Target, ferredoxin from Mycobacterium tuberculosis: TYVIGSECVDVMDKSCVQECPVDCIYEGARMLYINPDECVDCGACKPACRVEAIYWEGDLPDDQHQHLGDNAAFFHQVLPGRVAPLGSPGGAAAVGPIGVDTPLVAAIPVECP

Starting design, an 86-residue minibinder: GGLERMKRRLLSVLEELRRIFRRNGKRRYEKAVRMMMEQVERSETEEEAERRRRKVLLFMSVIAPDVEKMSEEDRELFRRLKRELQ

The two are predicted to dock like this:
Amino acid sequence: TYVIGSECVDVMDKSCVQECPVDCIYEGARMLYINPDECVDCGACKPACRVEAIYWEGDLPDDQHQHLGDNAAFFHQVLPGRVAPLGSPGGAAAVGPIGVDTPLVAAIPVECP
Amino acid sequence: GGLERMKRRLLSVLEELRRIFRRNGKRRYEKAVRMMMEQVERSETEEEAERRRRKVLLFMSVIAPDVEKMSEEDRELFRRLKRELQ
């Protein structure tokens, strides 16, 4: 799977969304998340990201490794304010912005100007 | 051996898919297929090639609704290509 790391937090460039052939990139509040069960490993999203936040799972820097599990948790765990996991909805366009983040991402400090 | 035969089969299927998507104006799918072909060419183990085969099958399953809107000829070819990988 490809994984979105912390460089995306509070940026959400979204250029990657249009490149995904299976529409598996979902919008939280501060960050975008790739559904690892829907991802087909094509890599088209990576060069599109203007802040270079997208990594092949095998190339994650050590300080980004927690995002491998966290991108998956966005879909497999119950997010704040919801009653069930998102699972695999079959495409981000069908569900629109989710508007909430995982606890990990929500805890990341907001960058000051 | 086995690795080279699997890679050859995968690349043949992907090339035909690329042609289907090109003639149907599916630029996003064509680009994804081109990138998958590069990944298959770089595969050095049967495990890597098998992962690529499974991901191509997943891709084909997800986009099948868009293929159903194409010509009968392209739909039949798509089904045959999927069966060749299964």

The site consists mainly of two target segments, Glu19 to Val22 and Cys39 to Ala44, where nonpolar Pro21, Val22 and Val40 accompany acidic Glu19 and Asp41. Binder helices 2 and 3 cover this surface and also reach target Trp56 and Glu57. All structures and outcomes here are computational predictions, untested by experiment. Each mutant is made from and compared with the running best, initially the starting design.

Q39L+R51G+F59M changes binder Gln39, which hydrogen-bonds to the backbone of target Asp41 and Cys42; binder Arg51, which forms salt bridges with target Asp41 and Glu57 and rests on Trp56; and binder Phe59, which covers target Pro21 and Val40. The takeaway is that predicted binding deteriorates sharply. No reliable pose emerges. Losing two polar anchors may be responsible, but the three mutations cannot be separated.

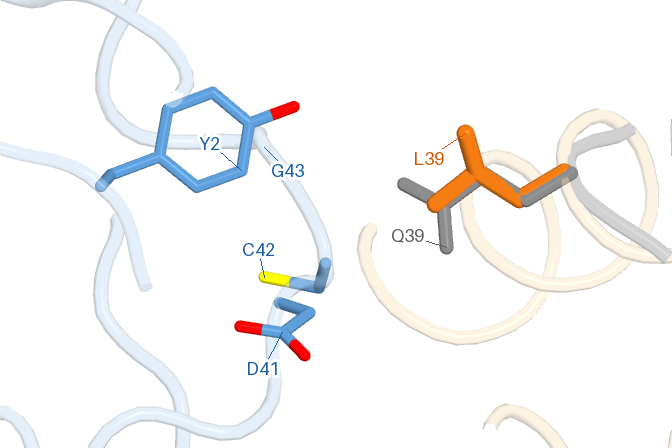
Q39L near target Asp41 and Cys42, with the old side chain in gray, the new one in orange and target residues in blue. In every panel, a dashed line is a polar contact in that particular model; the text goes by what most predictions agree on, which may be fewer bonds.

R51K replaces only the binder arginine that spans target Asp41, Trp56 and Glu57. In short, binding is predicted to be worse. The lysine scarcely reaches these residues, and binder Arg28 loses its packing against target Cys20 and Pro21. Positive charge alone appears insufficient, perhaps because the site suits arginine's longer reach and flat guanidinium group.

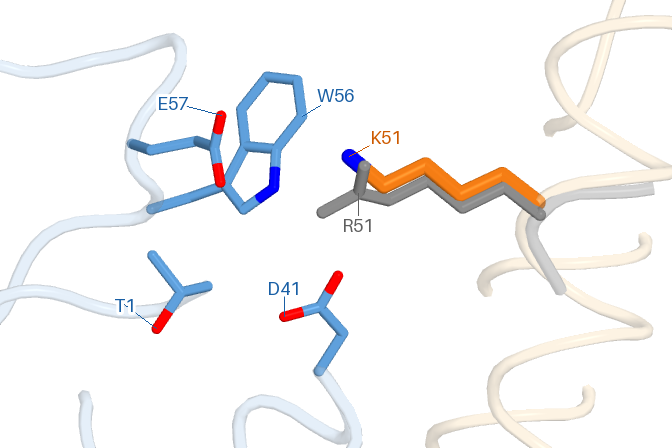
R51K with target Asp41, Trp56 and Glu57.

E4R+R51E+L58K reverses the charge of binder Arg51 and replaces binder Glu4, which has no stable target contact, and Leu58, which lies against target Val40. So mutated, the binder is expected to bind less readily. The pose changes: binder Lys58 pairs with target Glu19, while binder Arg4 and Glu51 make no lasting contact. A carboxylate facing target Asp41 and Glu57 plausibly disfavors the original arrangement.

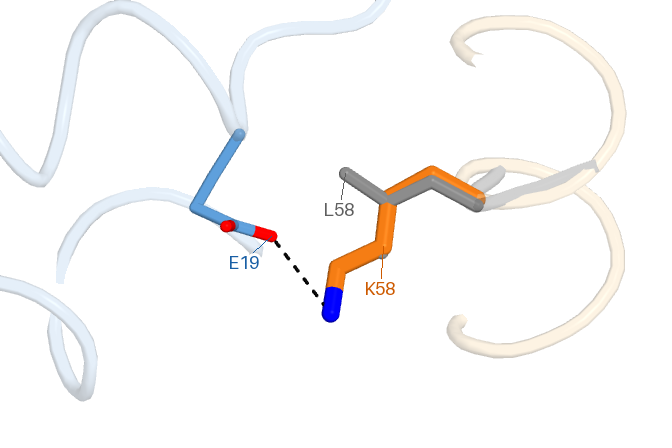
L58K with target Glu19, the old binder superposed on the new pose.

R28E+R51E+F59V again alters binder Arg51 and Phe59, along with Arg28, which lies along target Glu19, Cys20 and Pro21 and hydrogen-bonds to the Cys20 backbone. The upshot is that modelled binding deteriorates. In an altered pose, binder Glu28 meets target Val40 close to the like-charged Asp41, binder Glu51 grazes target Gln18, and binder Val59 touches target Pro21. Two added carboxylates probably suit this acidic site poorly.

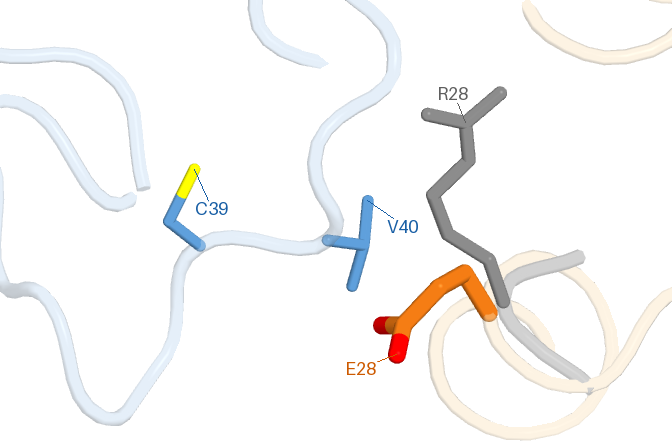
R28E with target Cys39 and Val40, the old binder superposed on the new pose.

M35Y+L58W enlarges binder Met35, which sits on target Gly43 and Ala44, and binder Leu58, beside target Val40. Put briefly, much worse binding is predicted. Binder Tyr35 contacts target Cys42 and Ala44, and binder Trp58 touches target Val40 and hydrogen-bonds to the Glu38 backbone. However, binder Arg28 trades its packing on target Glu19 to Pro21 for a backbone hydrogen bond to Gln18. The added bulk may disturb how the helices sit.

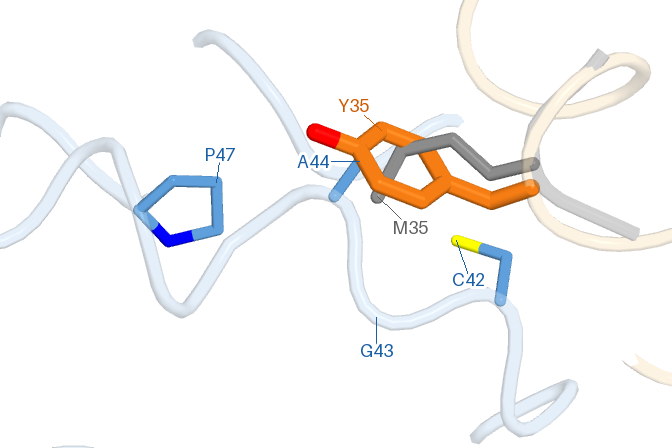
M35Y with target Cys42, Gly43, Ala44 and Pro47.

F59L+V62A shrinks binder Phe59, over target Pro21 and Val40, and binder Val62, against target Val22. With this pair, the binder is predicted to bind far more readily, and the mutant becomes the running best. Both smaller residues keep the same partners, so the contacts alone do not explain the gain. Less bulk may let helix 3 settle more comfortably, although neither mutation is tested alone.

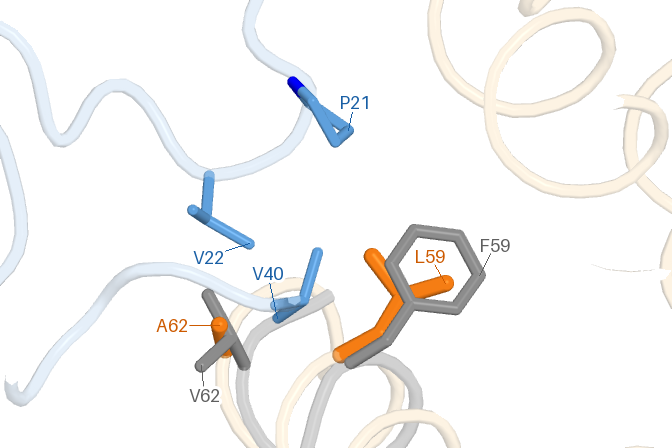
F59L+V62A with target Pro21, Val22 and Val40.

Q39L+R52K+L59F replaces binder Gln39, bonded to the backbone of target Asp41 and Cys42; binder Arg52, which grazes target Asp41; and binder Leu59, on target Pro21 and Val40. The takeaway is a large deterioration in computed binding. Binder Leu39 touches target Cys42 without the hydrogen bonds, binder Lys52 has no stable contact, and binder Lys55 loses a salt bridge to target Asp41. Binder Phe59 keeps leucine's partners. Both the lost polar bonds and the restored bulk could contribute.

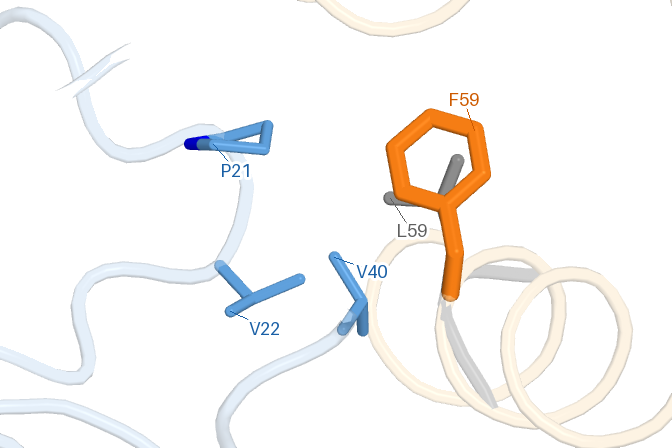
L59F with target Pro21, Val22 and Val40.

Y29H+M35F+K82R changes binder Tyr29, on target Pro21; binder Met35, on target Gly43 and Ala44; and binder Lys82, outside the interface. In short, no change in binding is predicted, and the mutations are not kept. Binder His29 adds a hydrogen bond to the target Pro21 backbone, and binder Phe35 extends to target Pro47. These gains may be offset by binder Arg28 losing its packing along target Glu19 to Pro21.

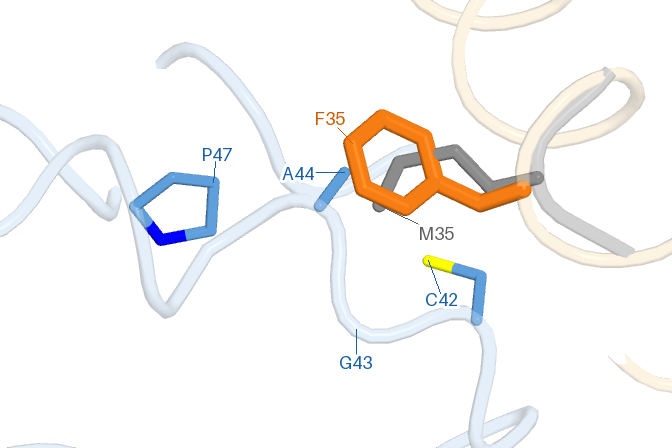
M35F with target Cys42, Gly43, Ala44 and Pro47.

K55Y+L58N replaces two binder residues that touch target Val40. Binder Lys55 also pairs with target Asp41 and hydrogen-bonds to the Cys39 backbone. This mutant is expected to bind less readily. Binder Tyr55 lies against target Val40 and Asp41 without either polar interaction, and binder Asn58 hardly reaches Val40. A new salt bridge from binder Arg52 to target Asp41 apparently fails to compensate.

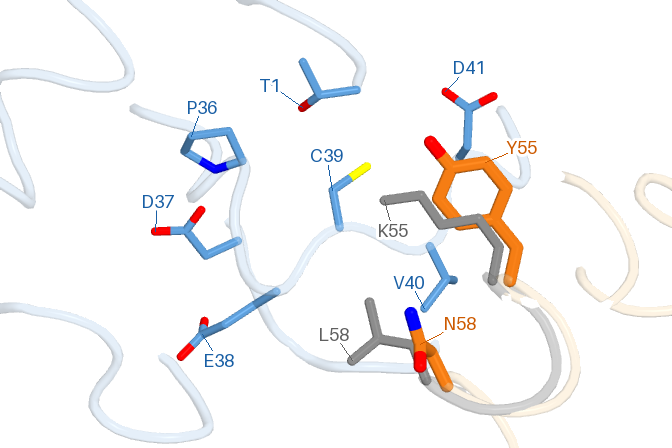
K55Y+L58N with the target loop from Pro36 to Asp41.

R22E+M35F+R52Y alters binder Arg22, away from the interface; binder Met35, on target Gly43 and Ala44; and binder Arg52, in marginal contact with target Asp41. The upshot is that predicted binding improves slightly, and all three mutations are carried forward. Binder Phe35 covers target Cys42, Gly43, Ala44 and Pro47. Binder Tyr52 rests on target Asp41 and hydrogen-bonds to its backbone, while binder Gln39 loses its own bond there. Either aromatic residue could account for the gain.

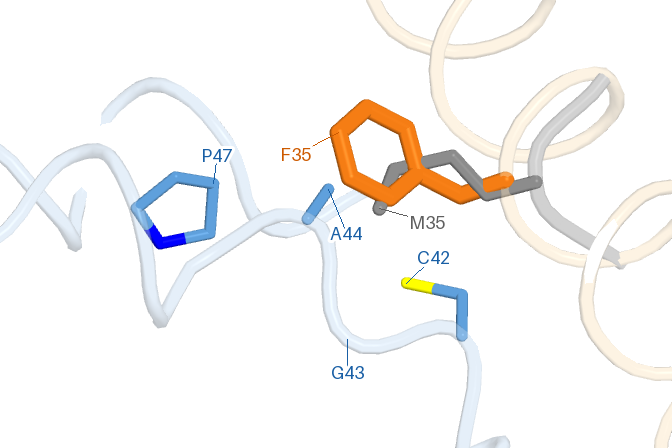
M35F beside target Cys42 to Ala44 and Pro47.

M36R+L58K puts positive charges in place of binder Met36, against target Cys42, and binder Leu58, against target Val40. Put briefly, the prediction is far worse binding. The binder can no longer be placed with confidence. Although the target is acidic, these positions face uncharged residues, where burying a charge is probably costly.

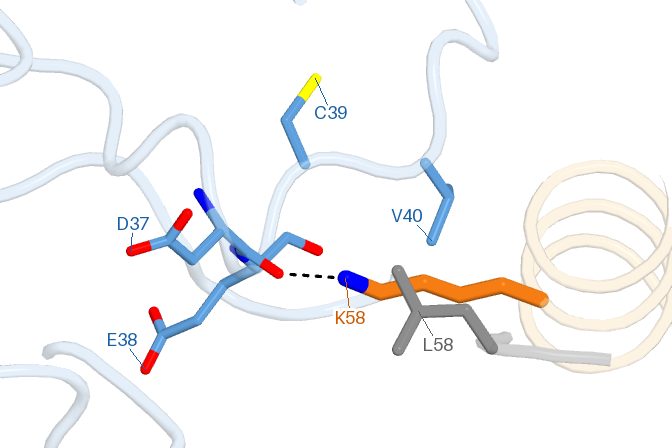
L58K with target Asp37 to Val40.

Q39N shortens binder Gln39, which by now only brushes target Tyr2, Asp41 and Cys42. With this mutation, the binder is predicted to bind slightly more readily and becomes the running best. Binder Asn39 hydrogen-bonds to the backbone of target Asp41 and Cys42, although binder Tyr52 loses its hold on Asp41. The shorter amide seems better placed to meet this loop.

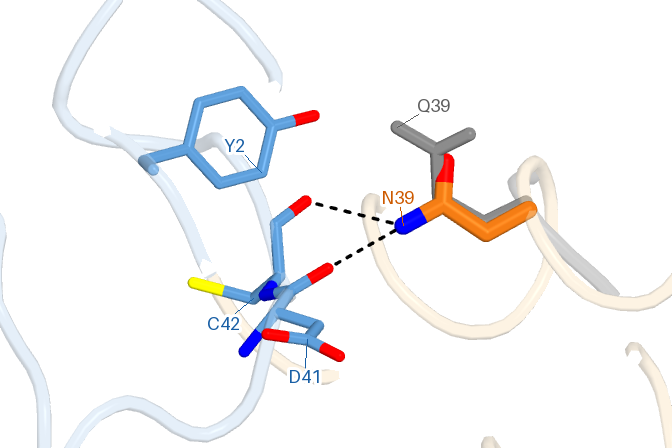
Q39N with target Tyr2, Asp41 and Cys42.

K31H+N39V+R51Y replaces that asparagine together with binder Lys31, paired with target Glu19, and binder Arg51, paired with target Asp41 and resting on Trp56. The takeaway is that modelled binding deteriorates greatly. Binder His31 and Tyr51 hydrogen-bond to target Glu19 and Asp41, respectively, while binder Val39 makes no stable contact. Giving up both salt bridges along with the backbone bonds is a likely cause.

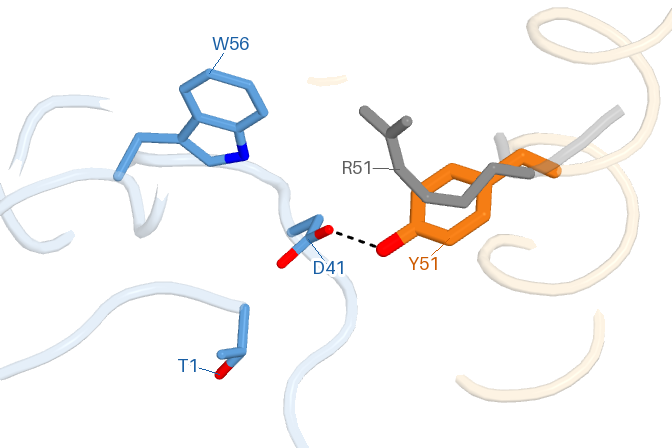
R51Y with target Thr1, Asp41 and Trp56.

R28K+Y29G changes binder Arg28, along target Glu19 to Pro21, and binder Tyr29, on target Pro21. In short, weaker binding is expected. Binder Lys28 retains arginine's partners, whereas Gly29 has no steady contact. The missing ring and glycine's low helix propensity offer the simplest explanation, though an effect of R28K is not excluded.

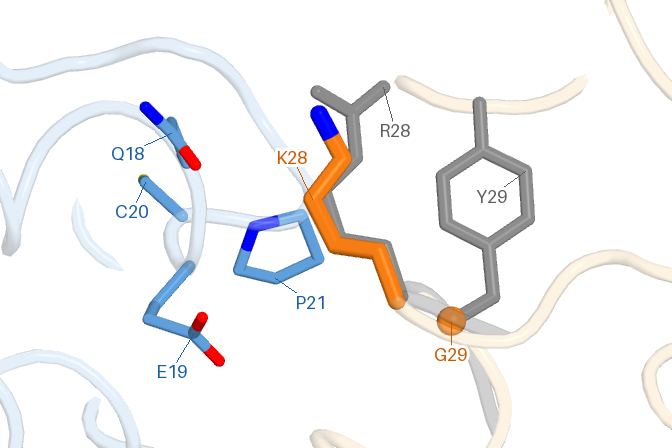
R28K+Y29G with target Gln18 to Pro21.

F35M returns binder Phe35, which covers target Cys42 to Ala44 and Pro47, to methionine. The reverted binder is predicted to bind less readily. Methionine keeps target Gly43 and Ala44 but loses Cys42 and Pro47, and contacts gained by binder Arg28 and Met36 do not appear to compensate. This single mutation isolates a benefit of phenylalanine, probably its broad, flat contact over small target residues.

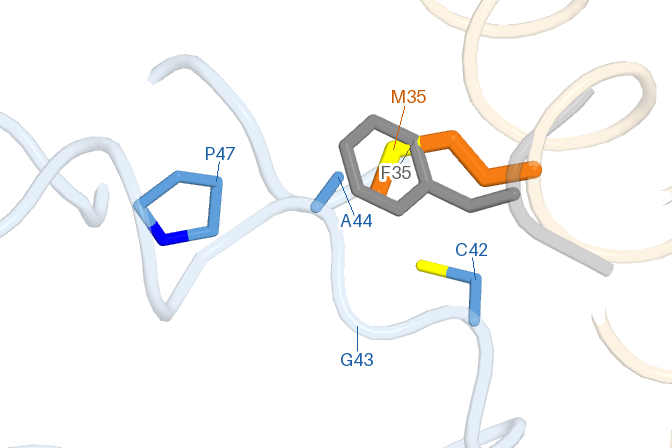
F35M with target Cys42, Gly43, Ala44 and Pro47.

Y29H+S43F+E72P changes binder Tyr29, on target Pro21, and binder Ser43 and Glu72, neither in stable contact with the target. Put briefly, predicted binding holds steady, and the running best is retained. Binder His29 rests on target Pro21 and bonds to its backbone. Elsewhere, binder Arg28, Arg51 and Tyr52 gain polar contacts, while binder Phe35 and Arg51 lose packing on target Cys42 and Trp56, respectively. These changes may roughly cancel.

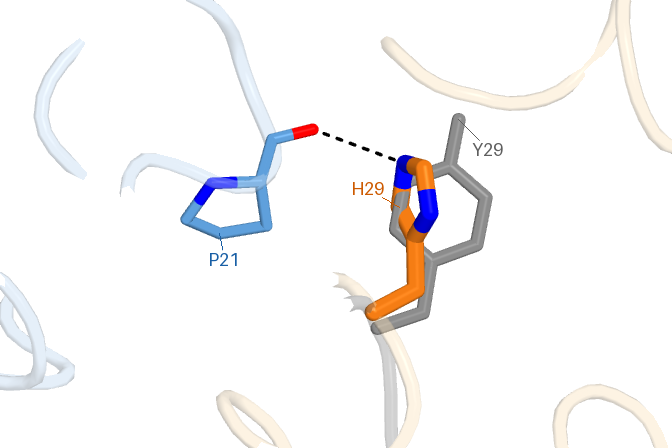
Y29H with target Pro21.

K26M+F35M replaces binder Lys26, a loop residue without stable target contact, and binder Phe35, over target Cys42 to Ala44 and Pro47. The resulting binder is expected to bind less readily. Binder Met26 stays off the target, and Met35 again reaches only target Gly43 and Ala44. Despite added contacts from binder Arg28, Met36 and Leu58, the result is consistent with a cost of losing the ring.

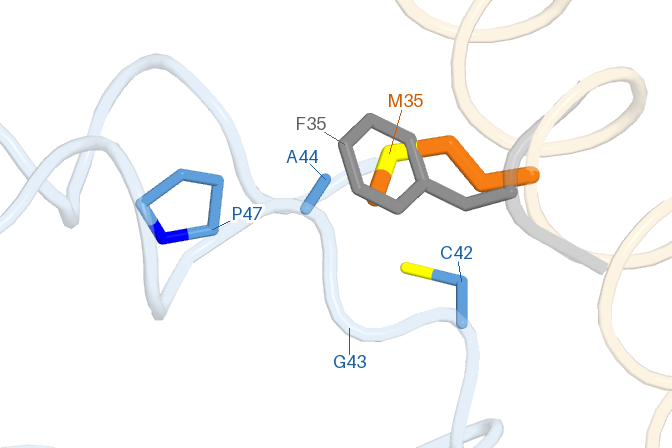
F35M beside target Cys42 to Ala44 and Pro47.

A62Y enlarges binder Ala62, which touches target Val22. The upshot is that computed binding deteriorates slightly. Binder Tyr62 reaches target Pro21 as well as Val22, but binder Leu59 loses contact with target Val40. The ring may gain its contact at the expense of the neighboring helical turn.

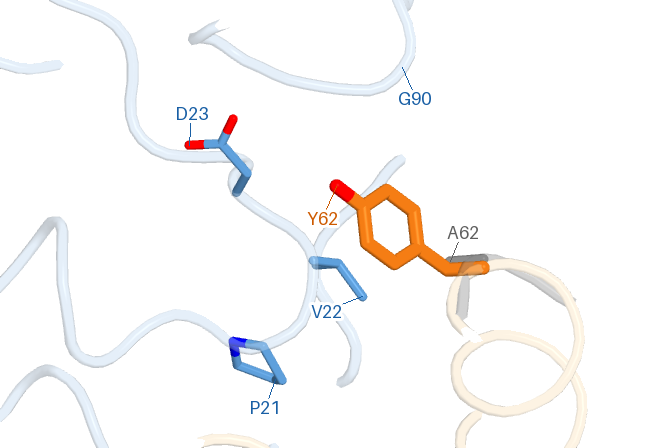
A62Y with target Pro21, Val22, Asp23 and Gly90.

The best design overall is the mutant obtained with Q39N. It carries R22E+M35F+Q39N+R52Y+F59L+V62A and is predicted to bind far better than the starting design.

Final sequence: GGLERMKRRLLSVLEELRRIFERNGKRRYEKAVRFMMENVERSETEEEAERYRRKVLLLMSAIAPDVEKMSEEDRELFRRLKRELQ

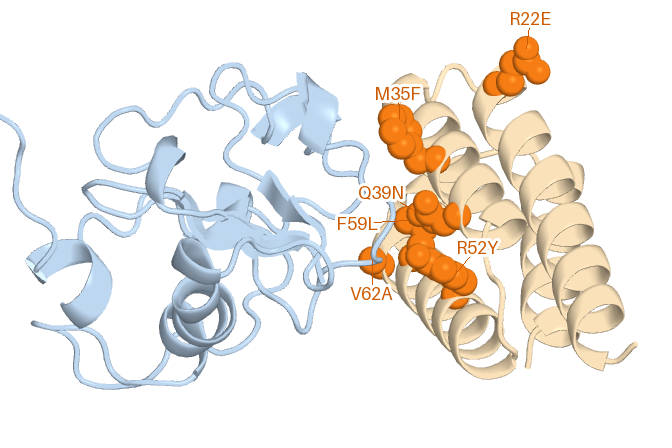
The final complex, with the target in pale blue, the binder in pale orange and side chains that differ from the start as orange spheres.

For this target, the predictions favor closely fitted nonpolar contacts flanked by basic residues. On binder helix 3, they favor leucines at 58 and 59 against target Val40 and alanine at 62 against target Val22, with the paired reduction in size at 59 and 62 giving the largest gain. On binder helix 2, they favor Phe35 over target Cys42 to Ala44 and Pro47, and an amide at 39, with asparagine slightly preferred, to meet the backbone of target Asp41 and Cys42. Binder Arg28, Ala32 and Tyr29 surround target Pro21, with histidine apparently tolerated at 29, and binder Met36 covers target Cys42.

Among the charged positions, the predictions favor binder Arg51 over lysine opposite target Asp41. They also support keeping binder Lys31 near target Glu19 and binder Lys55 near target Cys39 to Asp41, although that evidence comes from combined mutations. With the same caveat, they disfavor acidic residues at binder positions 28 and 51, charges at 36 and 58, nonpolar residues at 39, glycine at 29, and tyrosine at 35 paired with tryptophan at 58. Added bulk on helix 3 calls for caution, since a larger side chain can gain contacts while predicted binding falls.